# Reading an antibody interface on a plant BAH domain protein

The target is a BAH domain-containing protein from Mesangiospermae.

Target sequence: MAKTRPGIPTKTKTGKRDLESYTIRGTNKIVRVGDCVLMRPSDTGKPPYVARIEKIESDARNNVKVRVRWYYRPEESLGGRRQFHGAKELFLSDHYDVQSAHTIEGKCIVHSFKNYTKLENVGAEDYYCRFEYKAASGGFTQTELLCTANVRCLITRMISWYNVRGARTGIILLVWA

Starting antibody Fv, numbered sequentially along each chain: VH: QVQLQESGPGLVKPSETLSLTCTVSGFSVSDDDGHWVRQAPGKGLEWLGVISLDGLTNYNTPFTSRLTISVDTSKNQFSLKLSSVTAADTAVYYCAREHIFALRHWGQGTLVTVSS VL: EIVLTQSPDFQSVTPKEKVTITCRASQSDDYMLHWYQQKPDQSPKLLIKHADTLLSGIPSRFSGSGSGTDFTLTINSLEAEDAATYYCQQNFDGLWTFGQGTKLEIK

Co-folded model of the target and the binder:
Amino acid sequence: MAKTRPGIPTKTKTGKRDLESYTIRGTNKIVRVGDCVLMRPSDTGKPPYVARIEKIESDARNNVKVRVRWYYRPEESLGGRRQFHGAKELFLSDHYDVQSAHTIEGKCIVHSFKNYTKLENVGAEDYYCRFEYKAASGGFTQTELLCTANVRCLITRMISWYNVRGARTGIILLVWA
Amino acid sequence: QVQLQESGPGLVKPSETLSLTCTVSGFSVSDDDGHWVRQAPGKGLEWLGVISLDGLTNYNTPFTSRLTISVDTSKNQFSLKLSSVTAADTAVYYCAREHIFALRHWGQGTLVTVSS
Amino acid sequence: EIVLTQSPDFQSVTPKEKVTITCRASQSDDYMLHWYQQKPDQSPKLLIKHADTLLSGIPSRFSGSGSGTDFTLTINSLEAEDAATYYCQQNFDGLWTFGQGTKLEIK
Repeated sequence: MAKTRPGIPTKTKTGKRDLESYTIRGTNKIVRVGDCVLMRPSDTGKPPYVARIEKIESDARNNVKVRVRWYYRPEESLGGRRQFHGAKELFLSDHYDVQSAHTIEGKCIVHSFKNYTKLENVGAEDYYCRFEYKAASGGFTQTELLCTANVRCLITRMISWYNVRGARTGIILLVWA
Repeated sequence: QVQLQESGPGLVKPSETLSLTCTVSGFSVSDDDGHWVRQAPGKGLEWLGVISLDGLTNYNTPFTSRLTISVDTSKNQFSLKLSSVTAADTAVYYCAREHIFALRHWGQGTLVTVSS
Repeated sequence: EIVLTQSPDFQSVTPKEKVTITCRASQSDDYMLHWYQQKPDQSPKLLIKHADTLLSGIPSRFSGSGSGTDFTLTINSLEAEDAATYYCQQNFDGLWTFGQGTKLEIK
């Protein structure tokens, strides 16, 4: 019986291989783990979905898959878009998924709120995030990256606006369900 | 370059509807929020309302019953209608583009006088 | 509604002096306060966004500071071209409001 040698790579899971990068089809742009990407929705006329790449894998047939963490647009959330949400605002969700790498249309940048407000110009591929979103409940948490008084005040106002709507329907438990 | 231009009648009779159009270039109305702000002669700036990229509007509280802001993406325009006007609605009307939560670009403004 | 109260309403100032204009918010507004300059017969012009971020092309003699309810626009070494009305503006809760304005004239 042969022992596994120290420092020799072990085989990964059957038929799957971790990839360092993926080149977006029809472009020279390279996506790596940690990058944010635009992904084609199945419904034509919808804006692209936004995701963070958590892992890139190929299967035994060389099909490339990406493990992603979804960003939600405010209109995609249970509470819907409100007047205090910016046009380029995204929520970092707890919703993970596996998708074909072929759905990736391009790269984007999801800035912290602080860095976004310091931009001179906002391009088509610039977004920002200041809230984490629990997809099952529709609840929000403050991101650790936005621990300022401004963010806390805005979260309080957002909860208050949900509560005003819920004063008609008891919304704290339903955050626009 | 980003440019905004207000257009519409400069004189409106009391009780009628004030109607203005903002024509934009250098950006799409579907990409950025459009605002209306007015300034009565010798007075300060007064925010009227906003239209967002998906057609959602938000109006300043005193105007919620009289104000309509709309967008025509095929013409790259957004518009203001203010019903039941009085002399108190006489002002210079500005359209403006929101960029990073501030009113980055402004039209030249157009004076609208409400008089019989 | 958040009310913005500027001080002073009017100031006549000598060139090269330091000028300070204050804006007080009726509720805390730490990041959505902006400053505009309006010269006679002109449209407003954005000077400072988010309390302290100077726009490209605005002279460095302009600066902004403040947090919470108290915000300040400062002009170091005033120039004749700075004669204008200055407005603070907030959009904290989706309702946009302006201060009443501060008019600066040059002696």

Every structure and binding outcome here is computed rather than measured.

## The heavy-chain CDR2 and the light-chain loops

The first step pairs heavy-chain L53F with light-chain Y31F. The original leucine only grazes target A87, and the tyrosine only grazes target F113. Together, the replacements tend to improve predicted binding.

Heavy-chain F53 now rests against target R81 and A87, and light-chain F31 sits firmly on target F113. Broader contact from the flat, nonpolar rings probably helps, though neither replacement is tested alone. This variant becomes the template, the best design so far, on which new replacements are made.

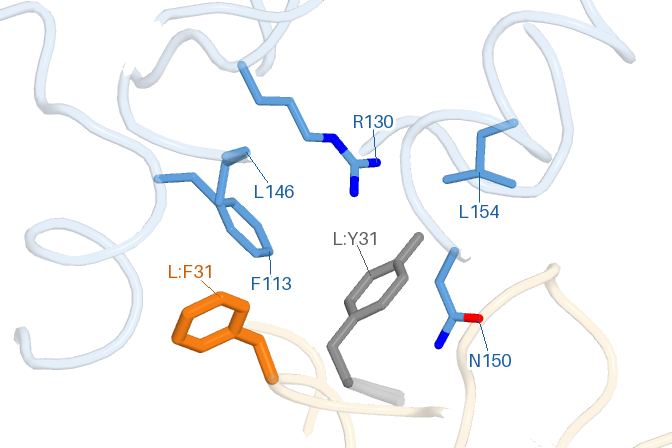
Light-chain Y31F, with the old side chain in gray, the new one in orange, and target residues including F113 and L146 in blue. Here and below, any dashes link polar atoms that lie close in one sampled model; the description keeps to bonds found in a majority of the models.

Next comes light-chain D93H, at an aspartate that forms a salt bridge with target R157. Predicted affinity is about level, so the template stays. The histidine brushes target F84 and L154, and heavy-chain D54 loses its own salt bridge to target R81. These charge pairs may be worth little, as is common where water competes for them.

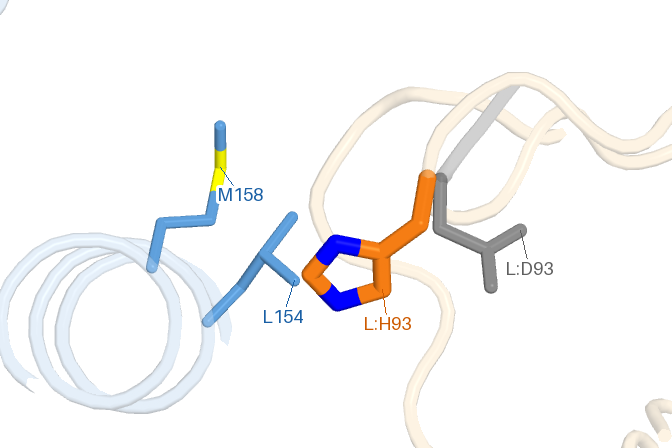
Light-chain D93H near target L154 and M158, with the old binder laid onto the new pose.

Heavy-chain L56Y replaces a leucine that lies against target Q83. Set against the template, this variant is predicted to be a far weaker binder. It has no reliable placement on the target, so it is only a guess that the larger, stiffer ring does not fit.

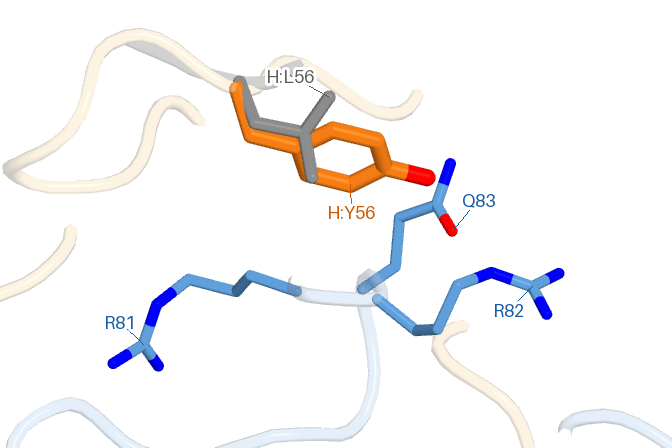
Heavy-chain L56Y beside target R81, R82 and Q83, with the variant laid onto the template's pose.

## The CDR3 loops and the target helices

Consider heavy-chain I100Q with light-chain T53D. The isoleucine nestles among target Y116, T117, L119 and V122, while the threonine just reaches target K118. The pair worsens predicted binding sharply, and no trustworthy complex emerges. A polar amide in that largely nonpolar patch is a plausible cause, but the new aspartate could contribute.

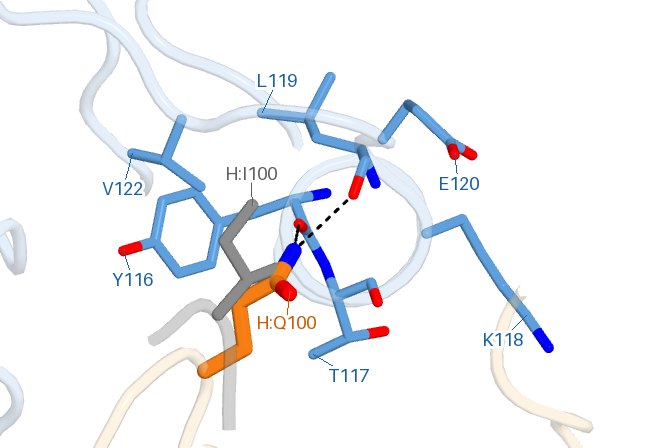
Heavy-chain I100Q among target Y116, T117, L119 and V122.

Light-chain F92G removes a ring that leans on target N150, C153 and L154. Predicted affinity goes down. The glycine makes only faint contact with target R157, and the antibody shifts, bringing heavy-chain I100 against target N121. That gain apparently cannot make up for the missing ring, and glycine may also loosen the loop.

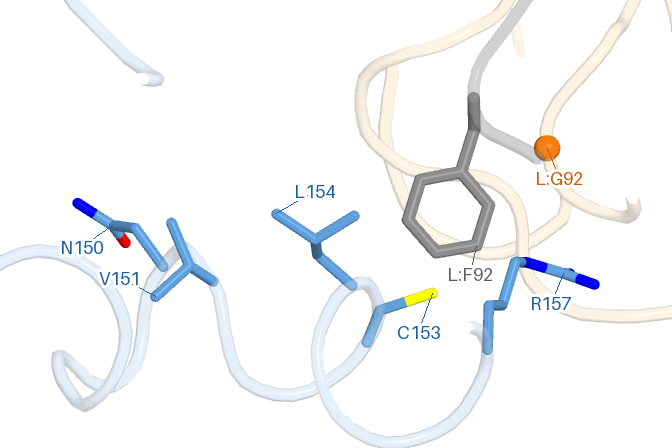
Light-chain F92G beside target N150, C153, L154 and R157.

The next step combines light-chain F92S, at that same ring, with heavy-chain F101P, at a phenylalanine lodged against target G86, F113, Y116 and Y128. Compared with the template, the variant is modelled as a much weaker binder. Its contacts cannot be read with confidence. Losing both rings probably strips away much nonpolar contact, and proline may distort the heavy-chain loop.

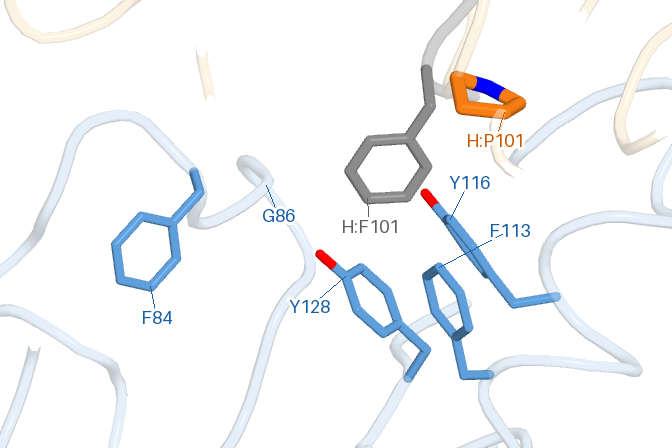
Heavy-chain F101P near target G86, F113, Y116 and Y128, with the variant laid onto the template's pose.

Now take light-chain T53P with light-chain D93T. The old threonine skims target K118, and the aspartate pairs with target R157. Predicted binding worsens greatly, with no dependable docking. Since histidine at light-chain 93 gives up the salt bridge at no clear cost, suspicion falls on proline's backbone constraint or threonine's branched shape.

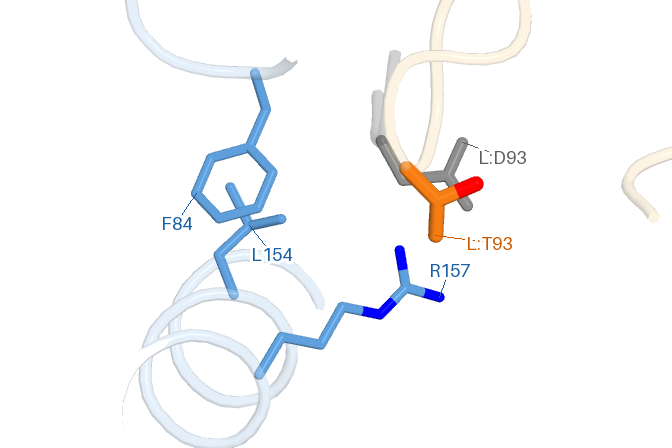
Light-chain D93T near target F84, L154 and R157, with the variant laid onto the template's pose.

## Around target R81 and F113

Heavy-chain D54Q changes the aspartate that forms a salt bridge with target R81. Computed affinity is roughly flat, and the template is kept. The glutamine hydrogen-bonds to target E75 and R81, while light-chain F31 loses its hold on target F113. The gains and losses seem to cancel.

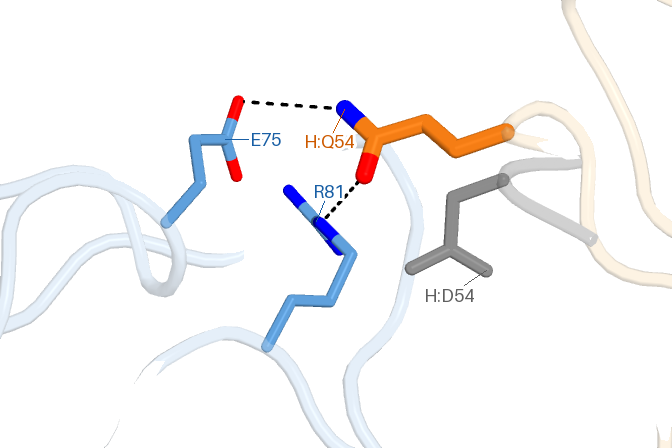
Heavy-chain D54Q with target E75 and R81.

Heavy-chain H99D comes with light-chain F31Y, changing a histidine that rests on target V122 and the ring that meets target F113. Beside the template, this variant is expected to bind far more weakly, and its position is uncertain. The starting design forms an interface with light-chain Y31, so the aspartate is the likelier culprit, perhaps because it brings negative charge near target E120.

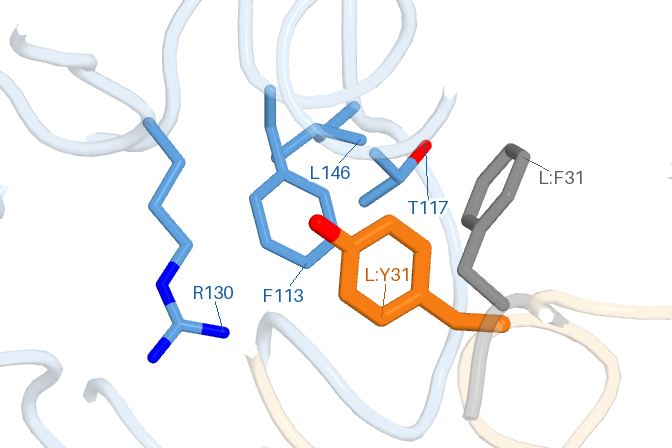
Light-chain F31Y near target F113 and T117, with the variant laid onto the template's pose.

Consider heavy-chain F101S with light-chain K49L. The phenylalanine contacts target G86 and the aromatic cluster of F113, Y116 and Y128. The lysine, a framework residue, hydrogen-bonds to the backbone of target T117 and L119. The pair severely worsens predicted binding and leaves no credible arrangement. Serine cannot fill a ring's space and leucine's side chain cannot donate hydrogen bonds, so either could be responsible.

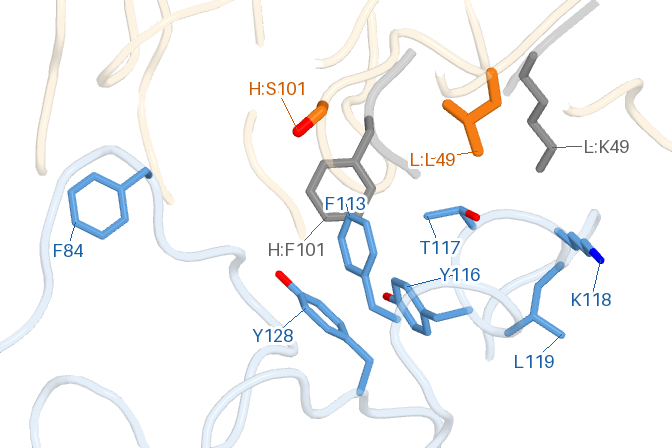
Heavy-chain F101S and light-chain K49L with target F113, Y116, T117, L119 and Y128.

Heavy-chain F101V changes that same ring in the aromatic cluster, this time alone. Predicted affinity falls steeply, and the antibody cannot be placed reliably. Valine is nonpolar too, which suggests that this site also needs phenylalanine's reach or flat face.

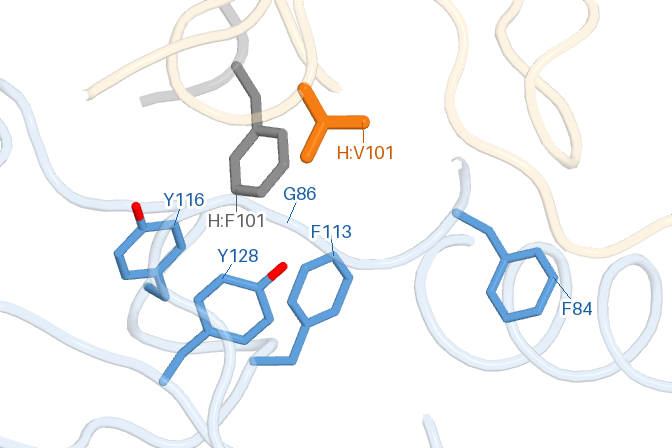
Heavy-chain F101V among target G86, F113, Y116 and Y128.

Heavy-chain D54W and light-chain H50N replace the salt-bridge partner of target R81 and a histidine lying against target T117. Set against the template, the variant is a weaker binder in the prediction.

The tryptophan lies along target R81, but the asparagine finds no lasting partner. As the antibody shifts, heavy-chain I100 gains target N121 and light-chain F31 loses target F113. Added bulk, the missing histidine contact or both may be to blame.

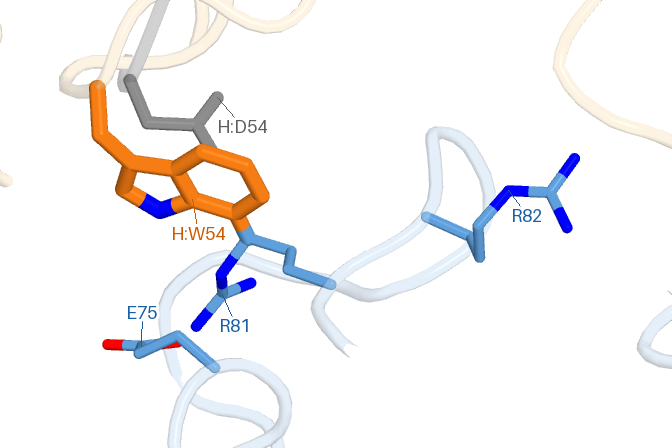
Heavy-chain D54W beside target E75, R81 and R82.

Now consider heavy-chain D54S, again at the aspartate paired with target R81. It improves predicted binding by a large margin and is carried into the template.

The serine itself hardly reaches target R81, but its heavy-chain neighbours gain contacts: V50 with target Q83, F53 with target G86, and L56 with target R81. Light-chain F92 lets go of target L154. A small, neutral side chain may let the heavy-chain loop settle in a way that aspartate, glutamine and tryptophan do not.

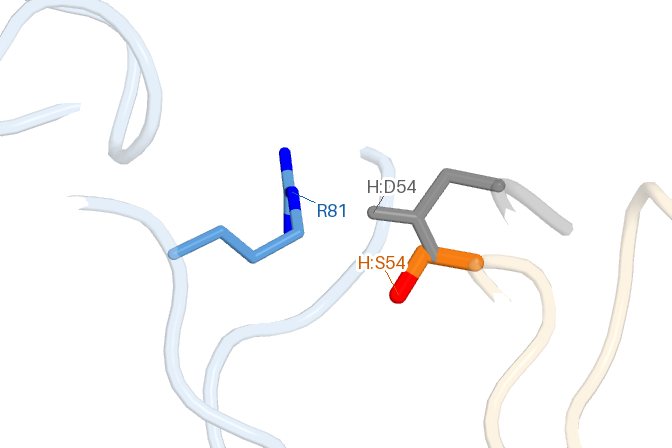
Heavy-chain D54S next to target R81.

## Around target N150, Q83 and V122

Light-chain F92S and D93S come next. In the new template, the ring touches target A149, N150 and C153. The aspartate lies against target C153 and R157, with backbone hydrogen bonding to N150 and R157 and a salt bridge to R157. Predicted affinity drops.

Light-chain S92 and S93 merely brush target L154 and W161, respectively. Heavy-chain F101 gains target T117, but heavy-chain V50 loses target Q83 and light-chain M32 loses target F113. The result fits the cost of removing the ring seen with glycine, though the aspartate may matter here too.

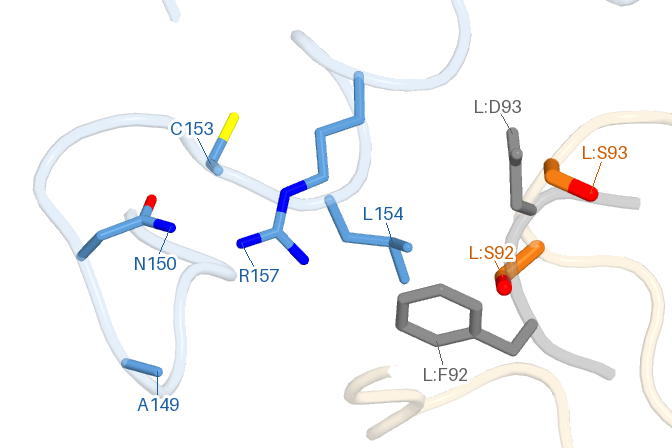
Light-chain F92S and D93S with target A149, N150, C153, L154 and R157.

Heavy-chain V50L and L56M alter a valine touching target Q83 and a leucine that now spans target R81, R82 and Q83. Relative to the template, this variant is computed to bind more weakly.

Heavy-chain L50 scarcely meets target Q83, and heavy-chain M56 keeps only that residue. The antibody moves, giving heavy-chain H99 a hydrogen bond to the backbone of target V122. Meanwhile light-chain F31 loses target L146, and light-chain F92 loses target N150 and C153. Both replacements stay nonpolar, so shape is the likely issue.

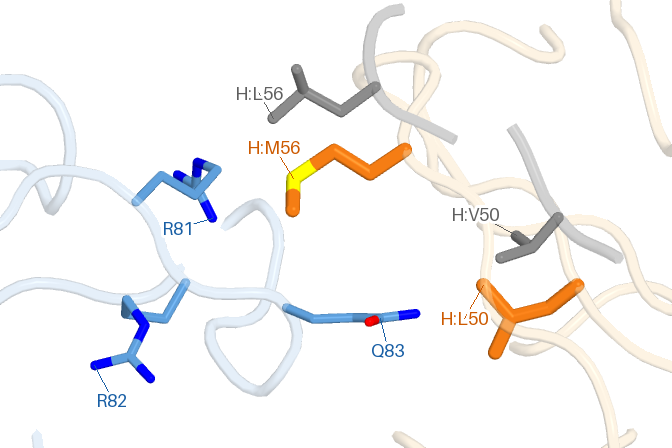
Heavy-chain V50L and L56M beside target R81, R82 and Q83.

Take heavy-chain S52E with light-chain F31L. The serine lightly touches target Q83, while the ring lies against target F113, K114, L146 and T148. Together they make predicted binding far worse.

The glutamate still only grazes target Q83, and the leucine retains just target F113. Heavy-chain F101 gains target T117, but heavy-chain V50, F53 and L56 lose target Q83, G86 and R82, respectively. The glutamate may unsettle its loop while the leucine covers less surface, and this step cannot separate the two.

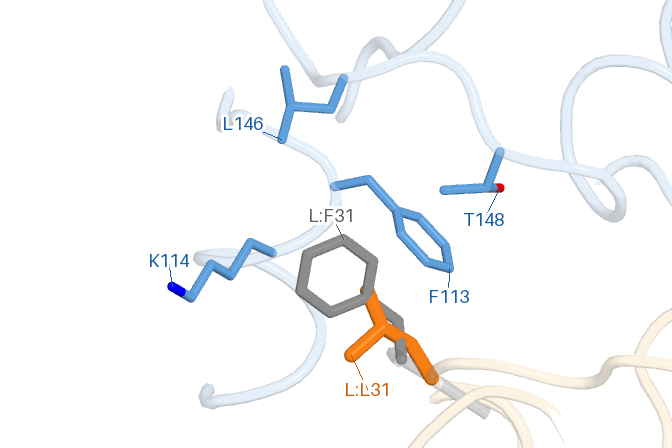
Light-chain F31L among target F113, K114, L146 and T148.

Heavy-chain H99Y is paired with light-chain D29V. In this template the histidine only skims target E120, N121 and V122, while the aspartate touches and hydrogen-bonds to target N150. Predicted affinity goes up, and both replacements are kept.

The tyrosine settles against target N121 and V122 and hydrogen-bonds to the latter's backbone. The valine has no stable target contact. The antibody shifts, so that light-chain F31 trades target L146 for T117, light-chain F92 trades target N150 for L154, and light-chain D93 loses target C153. Tyrosine's longer reach is a plausible explanation, but its effect is not isolated.

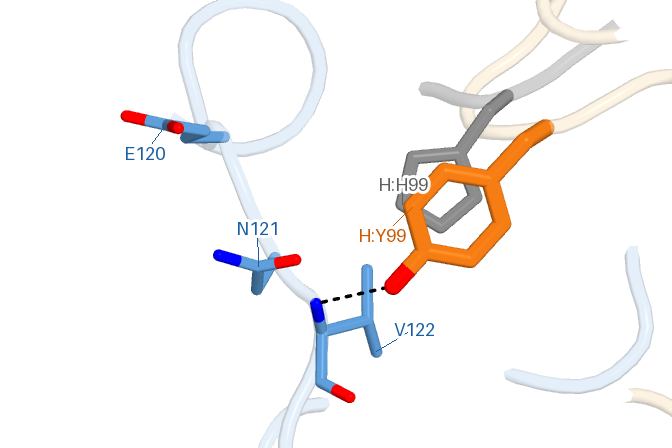
Heavy-chain H99Y with target E120, N121 and V122.

## The whole interface

The best design overall carries heavy-chain L53F, D54S and H99Y with light-chain D29V and Y31F. It is predicted to bind far better than the start, and its interface is modelled with confidence.

Its sequence: VH: QVQLQESGPGLVKPSETLSLTCTVSGFSVSDDDGHWVRQAPGKGLEWLGVISFSGLTNYNTPFTSRLTISVDTSKNQFSLKLSSVTAADTAVYYCAREYIFALRHWGQGTLVTVSS VL: EIVLTQSPDFQSVTPKEKVTITCRASQSVDFMLHWYQQKPDQSPKLLIKHADTLLSGIPSRFSGSGSGTDFTLTINSLEAEDAATYYCQQNFDGLWTFGQGTKLEIK

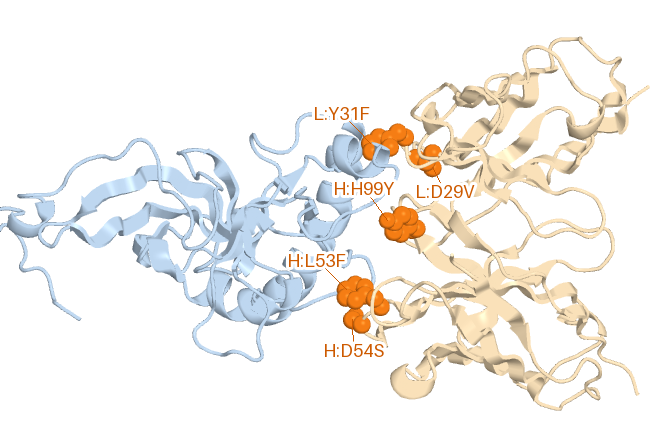
The final complex, with the target in pale blue, the binder in pale orange, and side chains that differ from the start as orange spheres.

Against this target, the predictions favor aromatic and other nonpolar side chains of closely matching shape. The clearest cases are phenylalanine at heavy-chain 101, against target F113, Y116 and Y128, and at light-chain 92, near target L154. Paired replacements give less direct support to phenylalanine at light-chain 31, isoleucine at heavy-chain 100 and tyrosine at heavy-chain 99, which together cover the target from F113 to V122. Similar evidence favors keeping light-chain K49 as a hydrogen-bond donor and light-chain H50 against target T117.

Along the target loop from R81 to A87, the predictions favor heavy-chain V50, F53 and L56, with a small serine at heavy-chain 54 even at the price of a salt bridge. They argue against shrinking the rings at heavy-chain 101 and light-chain 92, and against tyrosine at heavy-chain 56. More tentatively, they disfavor prolines in the contact loops, a polar residue at heavy-chain 100, and negative charge at heavy-chain 52 or 99.